# Shaping a nanobody against 7,8-dihydroneopterin aldolase

The target is 7,8-dihydroneopterin aldolase from Chitinophagia.

Target sequence: MSIHNHMRISLNQVSFLGYHGMYAEEKKIGNNFIVDLYVDFTPAQNSITHLEHTVDYVTVFELVQKRMAIPTSLIETIVGDLADQILNEYSLVQEVYIKITKEKMPIKNFEGNISVALTKKRVV

Starting nanobody, numbered sequentially along the chain: QVQLQESGGGLVQAGGSLRLSCTASGRTFSDYAMGWFRQAPGKEREFVATVSPDGDFTDYADSVKGRFTISRDNAKNTVYLQMNSLKPEDTAVYYCAAFVPVVSGGREPKRYWGQGTQVTVSS

Predicted starting complex, target first:
């Protein structure tokens, strides 16, 4: 009887100062952005003892940090770029989910936040 | 630490072209997204364009799309702004900026700024 492991590694509620948005003021002042991300994969071995057996979550965080530092008008572009980059960099990953929440909205009388999320799956 | 120096500003007639350059000193130029901002007299500094560290992603303010092109040459530690079809409303001091990656909850994020170069577009 074979046992198949399925693993999820998550970045939860990681906060970044970023300069994203369609309005000029957003690129001038910046905003707080919250990233929630997971990757799903089957470990390369049943007993995980080395980084090559899994996905290095430090490196995933560094990819996110680098992308969030590039001012971008549409958050949709950011989630798409990150999903593609993760799938391209990590052959073990079968599915990536990325949600980016913009905490402050420059919309009169708007109380709350908005988020954009993307799930992307490797085609078998 | 990054020091930024703009050049290429000047006086040009409406419809004309200029190319601005911004040269960086420092070891980490290729790690930073770069951008251009401008400030007209009596107005707030506004975003113009940005380019990713590898040059593959660019973004522009609506007011300059189709007329301005940002690019970079990492071998020369230089970012450029090609400005075509210039209008009098493009008159401003143009500033180069480098964007530092930061995580919220730490110190205030730093953007490094150049000293600016004047662009004047006459009608």
């Amino acid at each position: 009887m074979s046992i198949h492991n399925h693993m999820r590694i998550s970045l939860n509620q990681v906060s970044f100062l970023g300069y994203h948005g369609m309005y000029a003021e957003e690129k001038k002042i910046g905003n707080n952005f919250i990233v929630d991300l997971y990757v799903d994969f089957t470990p390369a071995q049943n007993s995980i003892t080395h980084l090559e057996h899994t996905v290095d979550y430090v490196t995933v965080f560094e990819l996110v940090q680098k992308r969030m530092a590039i001012p971008t008008s549409l958050i949709e572009t950011i989630v798409g770029d990150l999903a593609d980059q993760i799938l391209n960099e990590y052959s073990l990953v079968q599915e990536v989910y990325i949600k980016i929440t913009k905490e402050k909205m420059p919309i009169k009388n708007f109380e709350g936040n908005i988020s954009v999320a993307l799930t992307k799956k490797r085609v078998v | 630490q990054v020091q930024l120096q703009e050049s290429g500003g000047g006086l040009v007639q409406a419809g004309g072209s200029l190319r601005l350059s911004c040269t960086a000193s420092g070891r980490t130029f290729s790690d930073y997204a770069m951008g251009w901002f401008r400030q007209a007299p009596g107005k707030e500094r506004e975003f113009v364009a940005t380019v990713s560290p590898d040059g593959d992603f660019t973004d522009y303010a609506d007011s300059v799309k189709g007329r301005f092109t940002i690019s970079r040459d990492n071998a020369k530690n230089t970012v450029y702004l090609q400005m075509n079809s210039l209008k009098p409303e493009d008159t401003a001091v143009y500033y180069c900026a480098a964007f530092v990656p930061v995580v919220s909850g730490g110190r205030e994020p730093k953007r490094y700024w150049g000293q600016g170069t004047q662009v004047t577009v006459s009608s």

All structures and outcomes here are computed predictions, and none has been confirmed by experiment.

## The CDR2 and CDR3 loops

The first trial is V100K/P101A, and the predicted binding verdict is unfavorable. In the starting binder, Val100 has no stable contact and Pro101 only grazes target Gln65 and Ala69. The variant cannot be placed reliably on the target, so its contacts offer no explanation. The starting design stays.

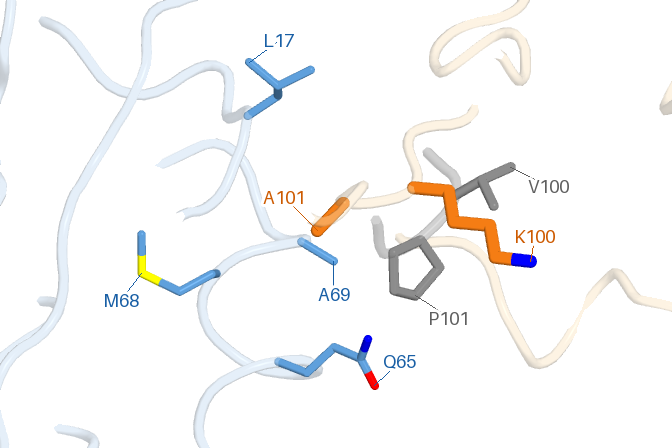
V100K/P101A near target Leu17, Gln65, Met68 and Ala69, with old side chains gray, new ones orange and target residues blue. The close-ups each come from a single predicted structure, whose polar contacts are dashed; only those that persist from model to model count as bonds in the text.

Compared with the starting design, P53R/R111L is predicted to bind far more weakly. Binder Pro53 rests on target Ile70, while binder Arg111 lies against target Tyr19 and hydrogen bonds to the backbone of Lys27 and Lys28. Leucine's side chain cannot make those bonds, but the variant's position is uncertain and either swap could be responsible.

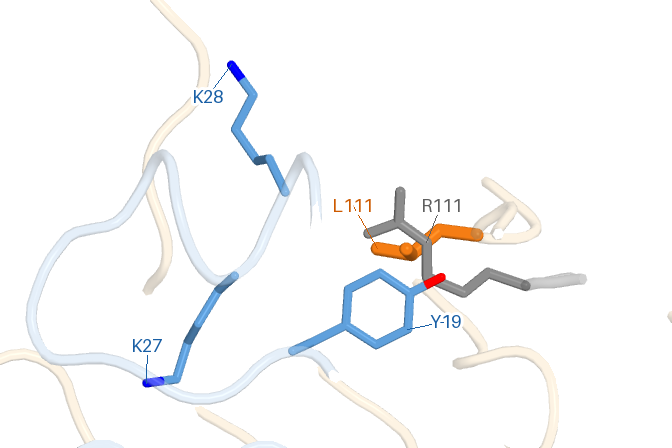
R111L beside target Tyr19, Lys27 and Lys28.

Should S52G/K110G be adopted, the target is expected to be held more tightly. Binder Ser52 sat against target Ile70, which Gly52 only brushes. Binder Lys110 had no stable partner, and Gly110 just reaches target Leu17 and Tyr19. Elsewhere, binder Phe47 gains target Ala24, and binder Phe57 moves from target Thr72 and Thr77 to Arg67. Removing side chains may let the loops settle differently. Both glycines are carried forward.

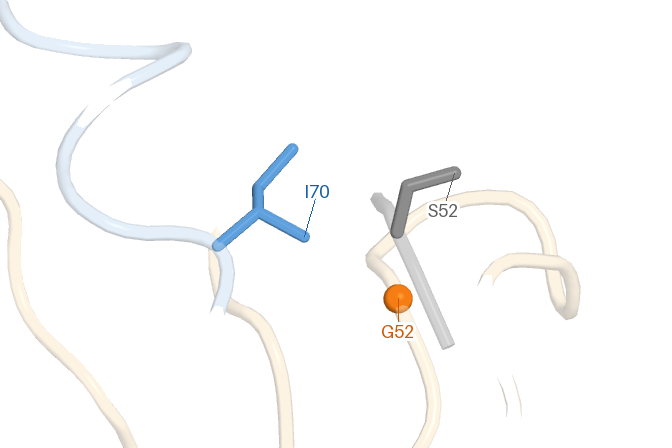
S52G beside target Ile70.

## CDR3 along the target's strands and Tyr19 loop

Against the target, F99L/S104T is predicted to perform far worse than the best design so far. Binder Phe99 packs against target Tyr19 and Pro71, and binder Ser104 hydrogen bonds to target Asn32 and the backbone of Phe16 and Leu17. No dependable arrangement emerges for the variant. Aromatic rings pack well with tyrosine and proline, so losing the ring is a plausible cause.

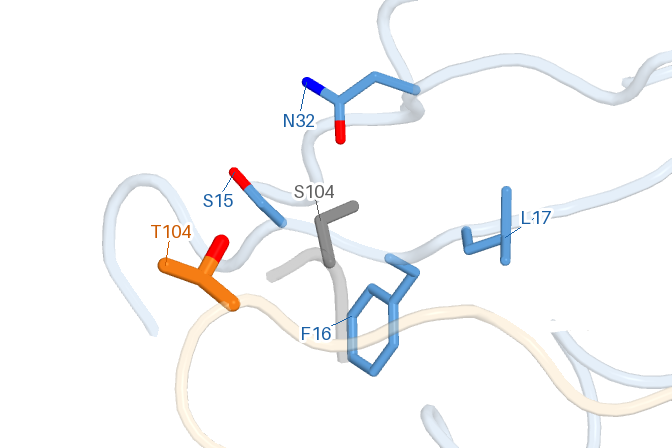
S104T, laid onto the earlier design's pose, with target Ser15, Phe16, Leu17 and Asn32.

For F99V/V103H, the computed binding verdict is strongly unfavorable. Binder Val103 only skims target Ser15, Phe16 and Leu17, whereas binder Phe99 has real packing to lose. The variant again finds no clear placement, and suspicion falls on the position both trials share.

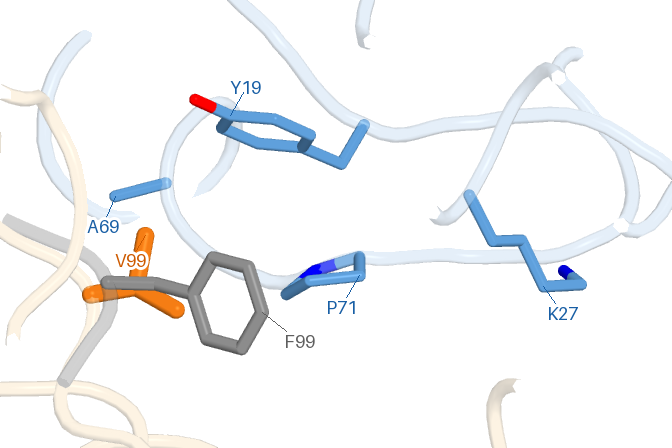
F99V among target Tyr19, Lys27, Ala69 and Pro71.

Set against the best design so far, V103P/S104Y is predicted to bind more tightly. Binder Tyr104 trades serine's hydrogen bonds for packing across target Phe16, Leu17, Asn31 and Asn32. Binder Pro103, like the valine, hardly meets the target. The broad ring probably covers these strands better, and proline may stiffen the loop. Both swaps are kept, despite losses that include a salt bridge from binder Asp59 to target Lys27.

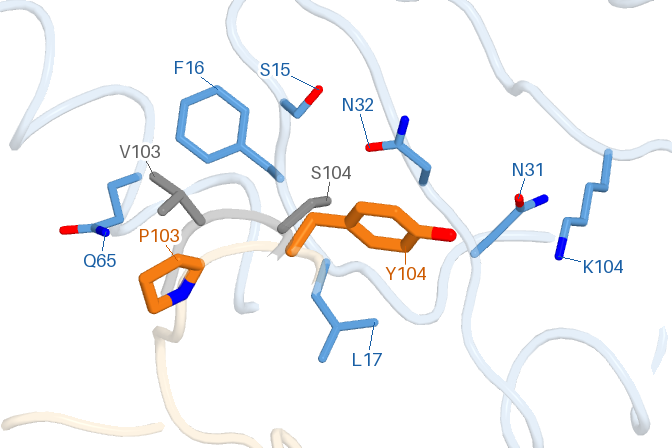
V103P/S104Y with target Phe16, Leu17, Asn31 and Asn32.

With F99T/V100F, the target is expected to be held far more weakly. Binder Val100 only brushes target Ala69, and the variant's contacts cannot be assigned with confidence. Extra bulk at 100 may contribute, but once more the ring facing target Tyr19 and Pro71 is gone.

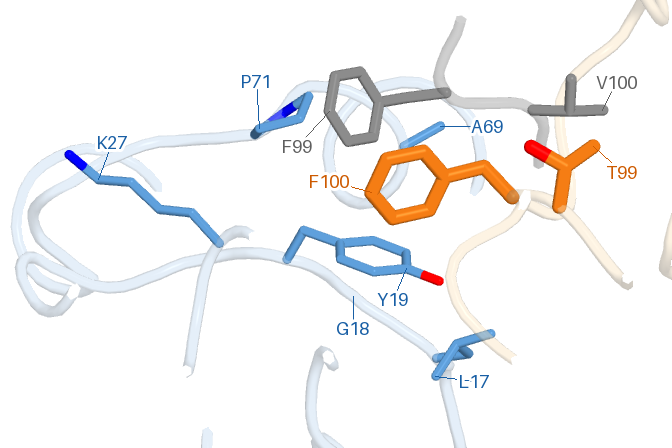
F99T/V100F near target Tyr19, Ala69 and Pro71.

F99Y/R111A performs on par with the best design so far in the prediction. Binder Tyr99 preserves the packing on target Tyr19 and Pro71 and adds a hydrogen bond to the Lys27 backbone. Binder Ala111 loses arginine's contacts with target Lys28 but still meets Tyr19, now also through a backbone hydrogen bond. Target Lys28 loses its salt bridge to binder Glu44 and gains packing from binder Trp113. Gains and losses may cancel, and position 99 appears to tolerate another aromatic. Neither swap is kept.

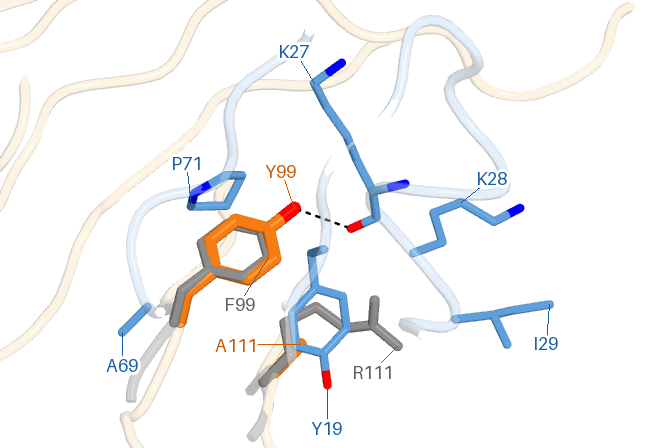
F99Y/R111A with target Tyr19, Lys27, Lys28 and Pro71.

For V100R/Y104E, the predicted binding verdict is unfavorable. Binder Arg100 grazes target Ala69, just as valine did. Binder Glu104 hydrogen bonds to target Ser15 and Asn32 but gives up tyrosine's packing on Phe16, Leu17 and Asn31. The new polar bonds seem a poor substitute for that coverage, although the arginine could also carry a cost.

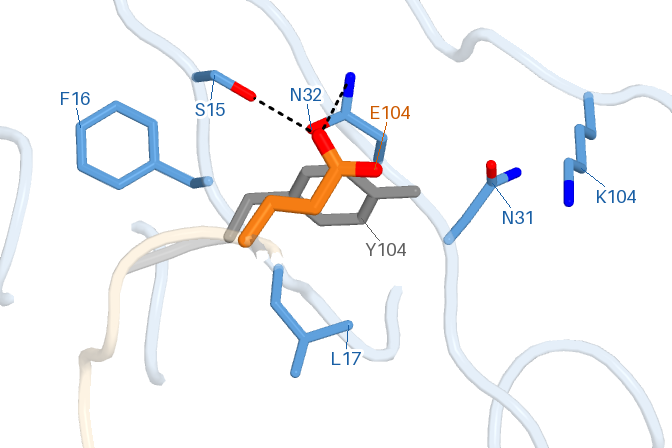
Y104E beside target Ser15, Phe16, Leu17, Asn31 and Asn32.

## CDR2 and the middle of CDR3

Relative to the best design so far, T50M/V102Y is predicted to bind far more weakly. Binder Thr50 sits against target Pro71, and binder Val102 against target Leu17. Both replacements are larger and may crowd these sites, though the modelled complex is too uncertain to show it.

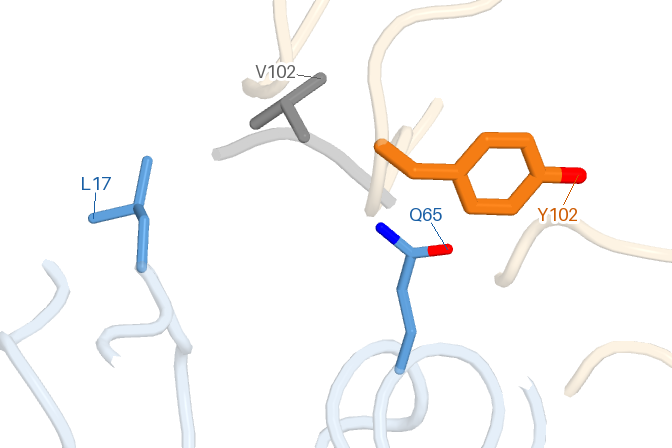
V102Y near target Leu17 and Gln65.

Should T50W/V102L be adopted, the expected hold on the target is far weaker. The same two compact side chains grow, and again the binder has no reliable placement. Space beside target Pro71 or Leu17 may be limited, but the paired swaps cannot tell us which.

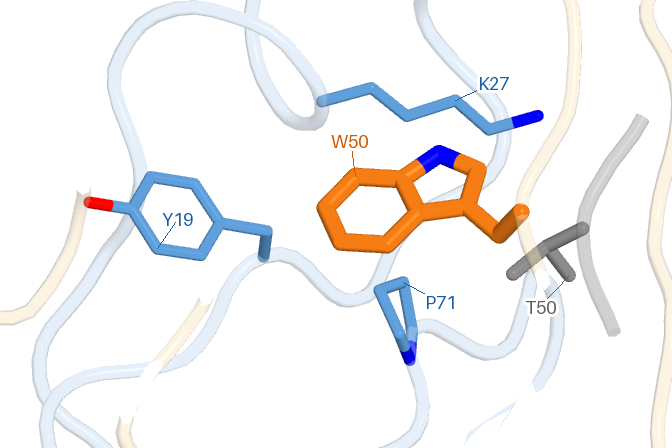
T50W near target Tyr19, Lys27 and Pro71.

Against the target, P53Q/P101A is predicted to perform better than the best design so far. Binder Gln53 retains proline's packing on target Lys66 and Ile70 and adds a hydrogen bond to the Lys66 backbone, which proline cannot donate. Binder Ala101 keeps target Gln65 and Ala69 and also reaches Phe16. Nearby, binder Thr50 gains a hydrogen bond to the backbone of target Pro71, and binder Phe57 shifts from target Thr72 to Arg67 and Asp81.

Replacing the prolines may let both loops fit the helical surface more closely. P101A also appeared in the unfavorable first trial, so that result probably reflects V100K or the different background. Both swaps are carried forward.

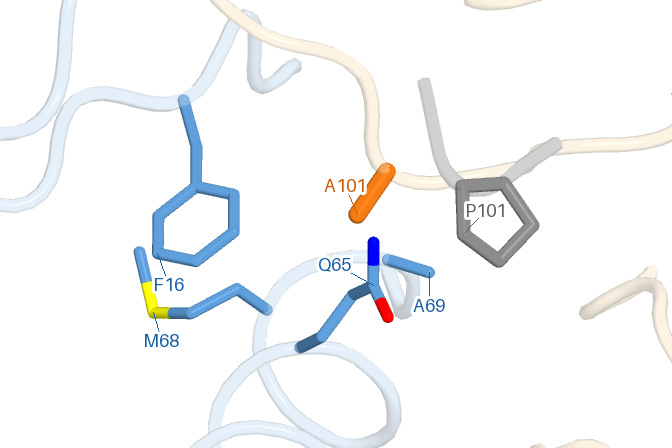
P101A among target Phe16, Gln65, Met68 and Ala69.

## The CDR3 tip and its flanks

For F57E/Y104Q, the computed binding verdict is unfavorable. Binder Phe57 spans target Arg67, Ile70, Asp81 and Gln85, of which glutamate keeps only Ile70. Binder Tyr104 covers target Leu17, Asn31 and Asn32 and hydrogen bonds to the target's Lys104, while glutamine keeps only Asn32. Each swap removes a ring and shrinks a patch, so both may contribute.

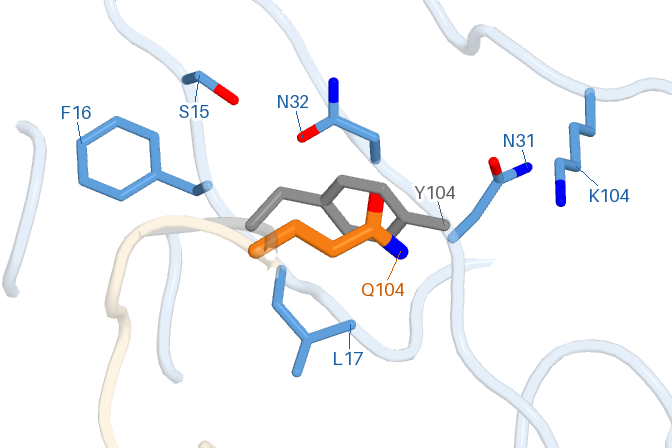
Y104Q beside target Leu17, Asn31, Asn32 and Lys104.

Compared with the best design so far, P103V/Y104G is predicted to bind far more weakly. Binder Val103 packs against target Phe16, which proline only skimmed, and binder Gly104 makes a main-chain hydrogen bond with target Ser15. These contacts apparently cannot make up for the lost ring and a probably looser loop.

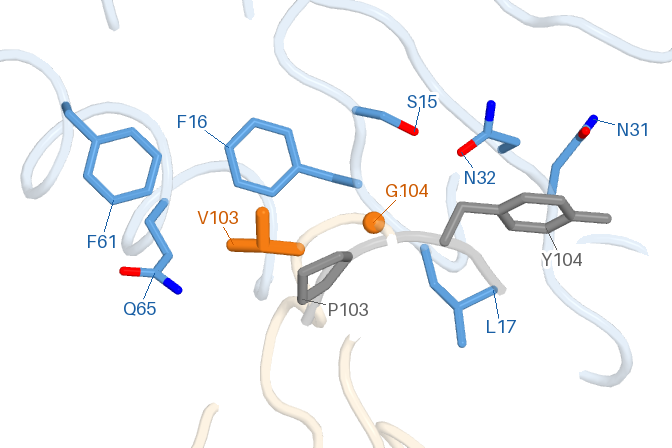
P103V/Y104G with target Ser15, Phe16, Leu17 and Asn32.

With P103V/Y104S, which restores the starting pair, the target is expected to be held far more weakly. Binder Val103 hardly reaches target Ser15, and binder Ser104 replaces tyrosine's contacts with hydrogen bonds to target Ser15 and Asn32. Binder Thr50 and Phe57 lose contacts too. This supports proline and tyrosine as a pair without separating their roles.

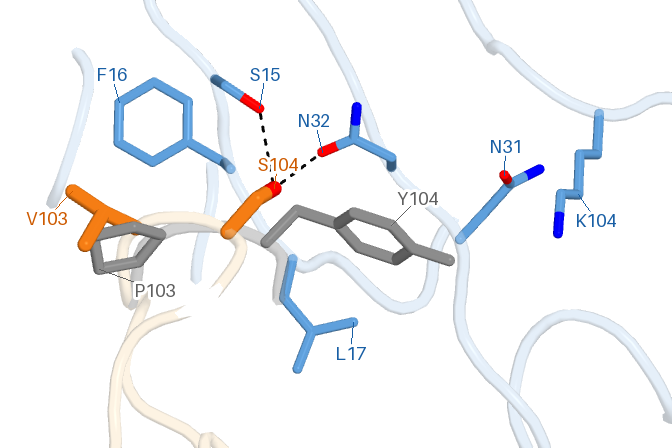
P103V/Y104S with target Ser15, Leu17, Asn31 and Asn32.

V100A/P103R performs far worse than the best design so far in the prediction. Binder Val100 and Pro103 touch the target only lightly, and the variant has no trustworthy placement, so contacts do not explain the drop. These residues may matter for loop shape.

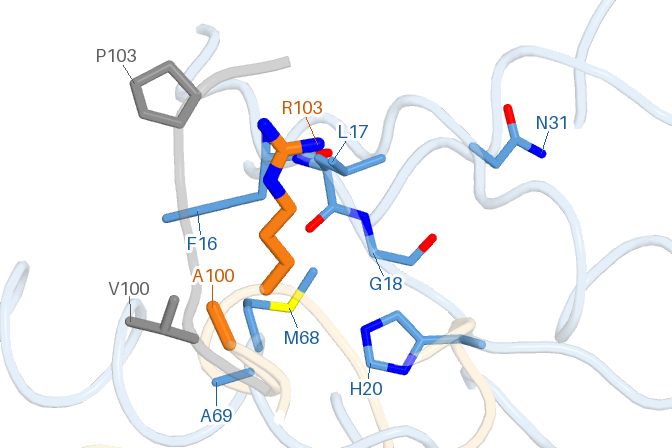
V100A/P103R, laid onto the earlier design's pose, near target Phe16, Leu17 and Ala69.

For A101P/G110D, the predicted binding verdict is strongly unfavorable. Binder Pro101 keeps target Gln65 and Ala69 but loses Phe16. Binder Asp110 packs against target Leu17 and hydrogen bonds to Tyr19, both of which glycine only grazed. Added contact need not help: a charge beside leucine may be costly to strip of water, or proline may constrain the loop.

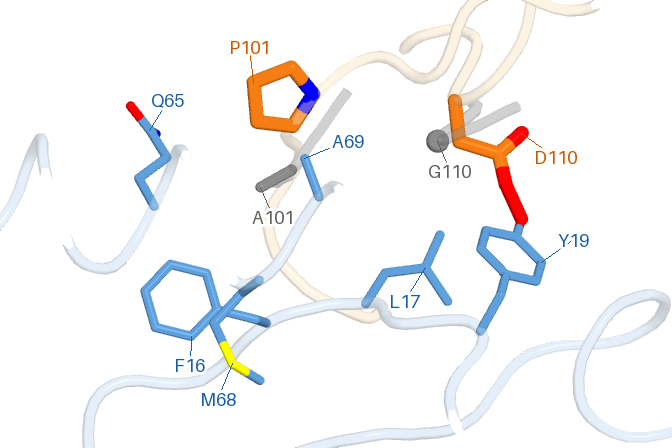
A101P/G110D with target Phe16, Leu17, Tyr19, Gln65 and Ala69.

## The whole interface

The best design overall carries S52G/P53Q/P101A/V103P/S104Y/K110G. It has a confidently modelled interface and is predicted to bind far better than the start.

Final sequence: QVQLQESGGGLVQAGGSLRLSCTASGRTFSDYAMGWFRQAPGKEREFVATVGQDGDFTDYADSVKGRFTISRDNAKNTVYLQMNSLKPEDTAVYYCAAFVAVPYGGREPGRYWGQGTQVTVSS

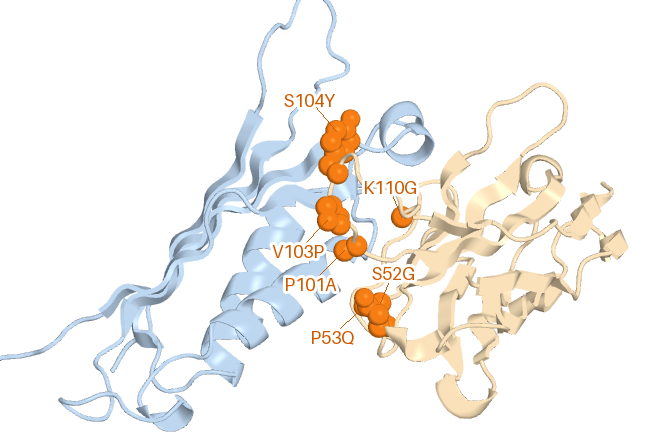
The final complex, with the target pale blue, the binder pale orange and side chains that differ from the start as orange spheres.

The predictions favor aromatic side chains at three binder positions: 99 against target Tyr19 and Pro71, 104 across target Leu17, Asn31 and Asn32, and, more tentatively, 57 beside target Arg67 and Ile70. Around them, binder Thr50, Gln53, Asp59 and Arg111 hydrogen bond to the target's backbone, while binder Glu44 and Asp54 form salt bridges with target Lys28 and Lys66, respectively.

Elsewhere in the binder, the predictions favor compact residues: glycine at 52 and 110, alanine at 101, valine at 100 and 102, and proline at 103. They disfavor removing the ring at 99 or 104, enlarging 50 and 102 together, and the tested variants that add charge to CDR3. Because every trial pairs two swaps, each single-position preference remains an inference.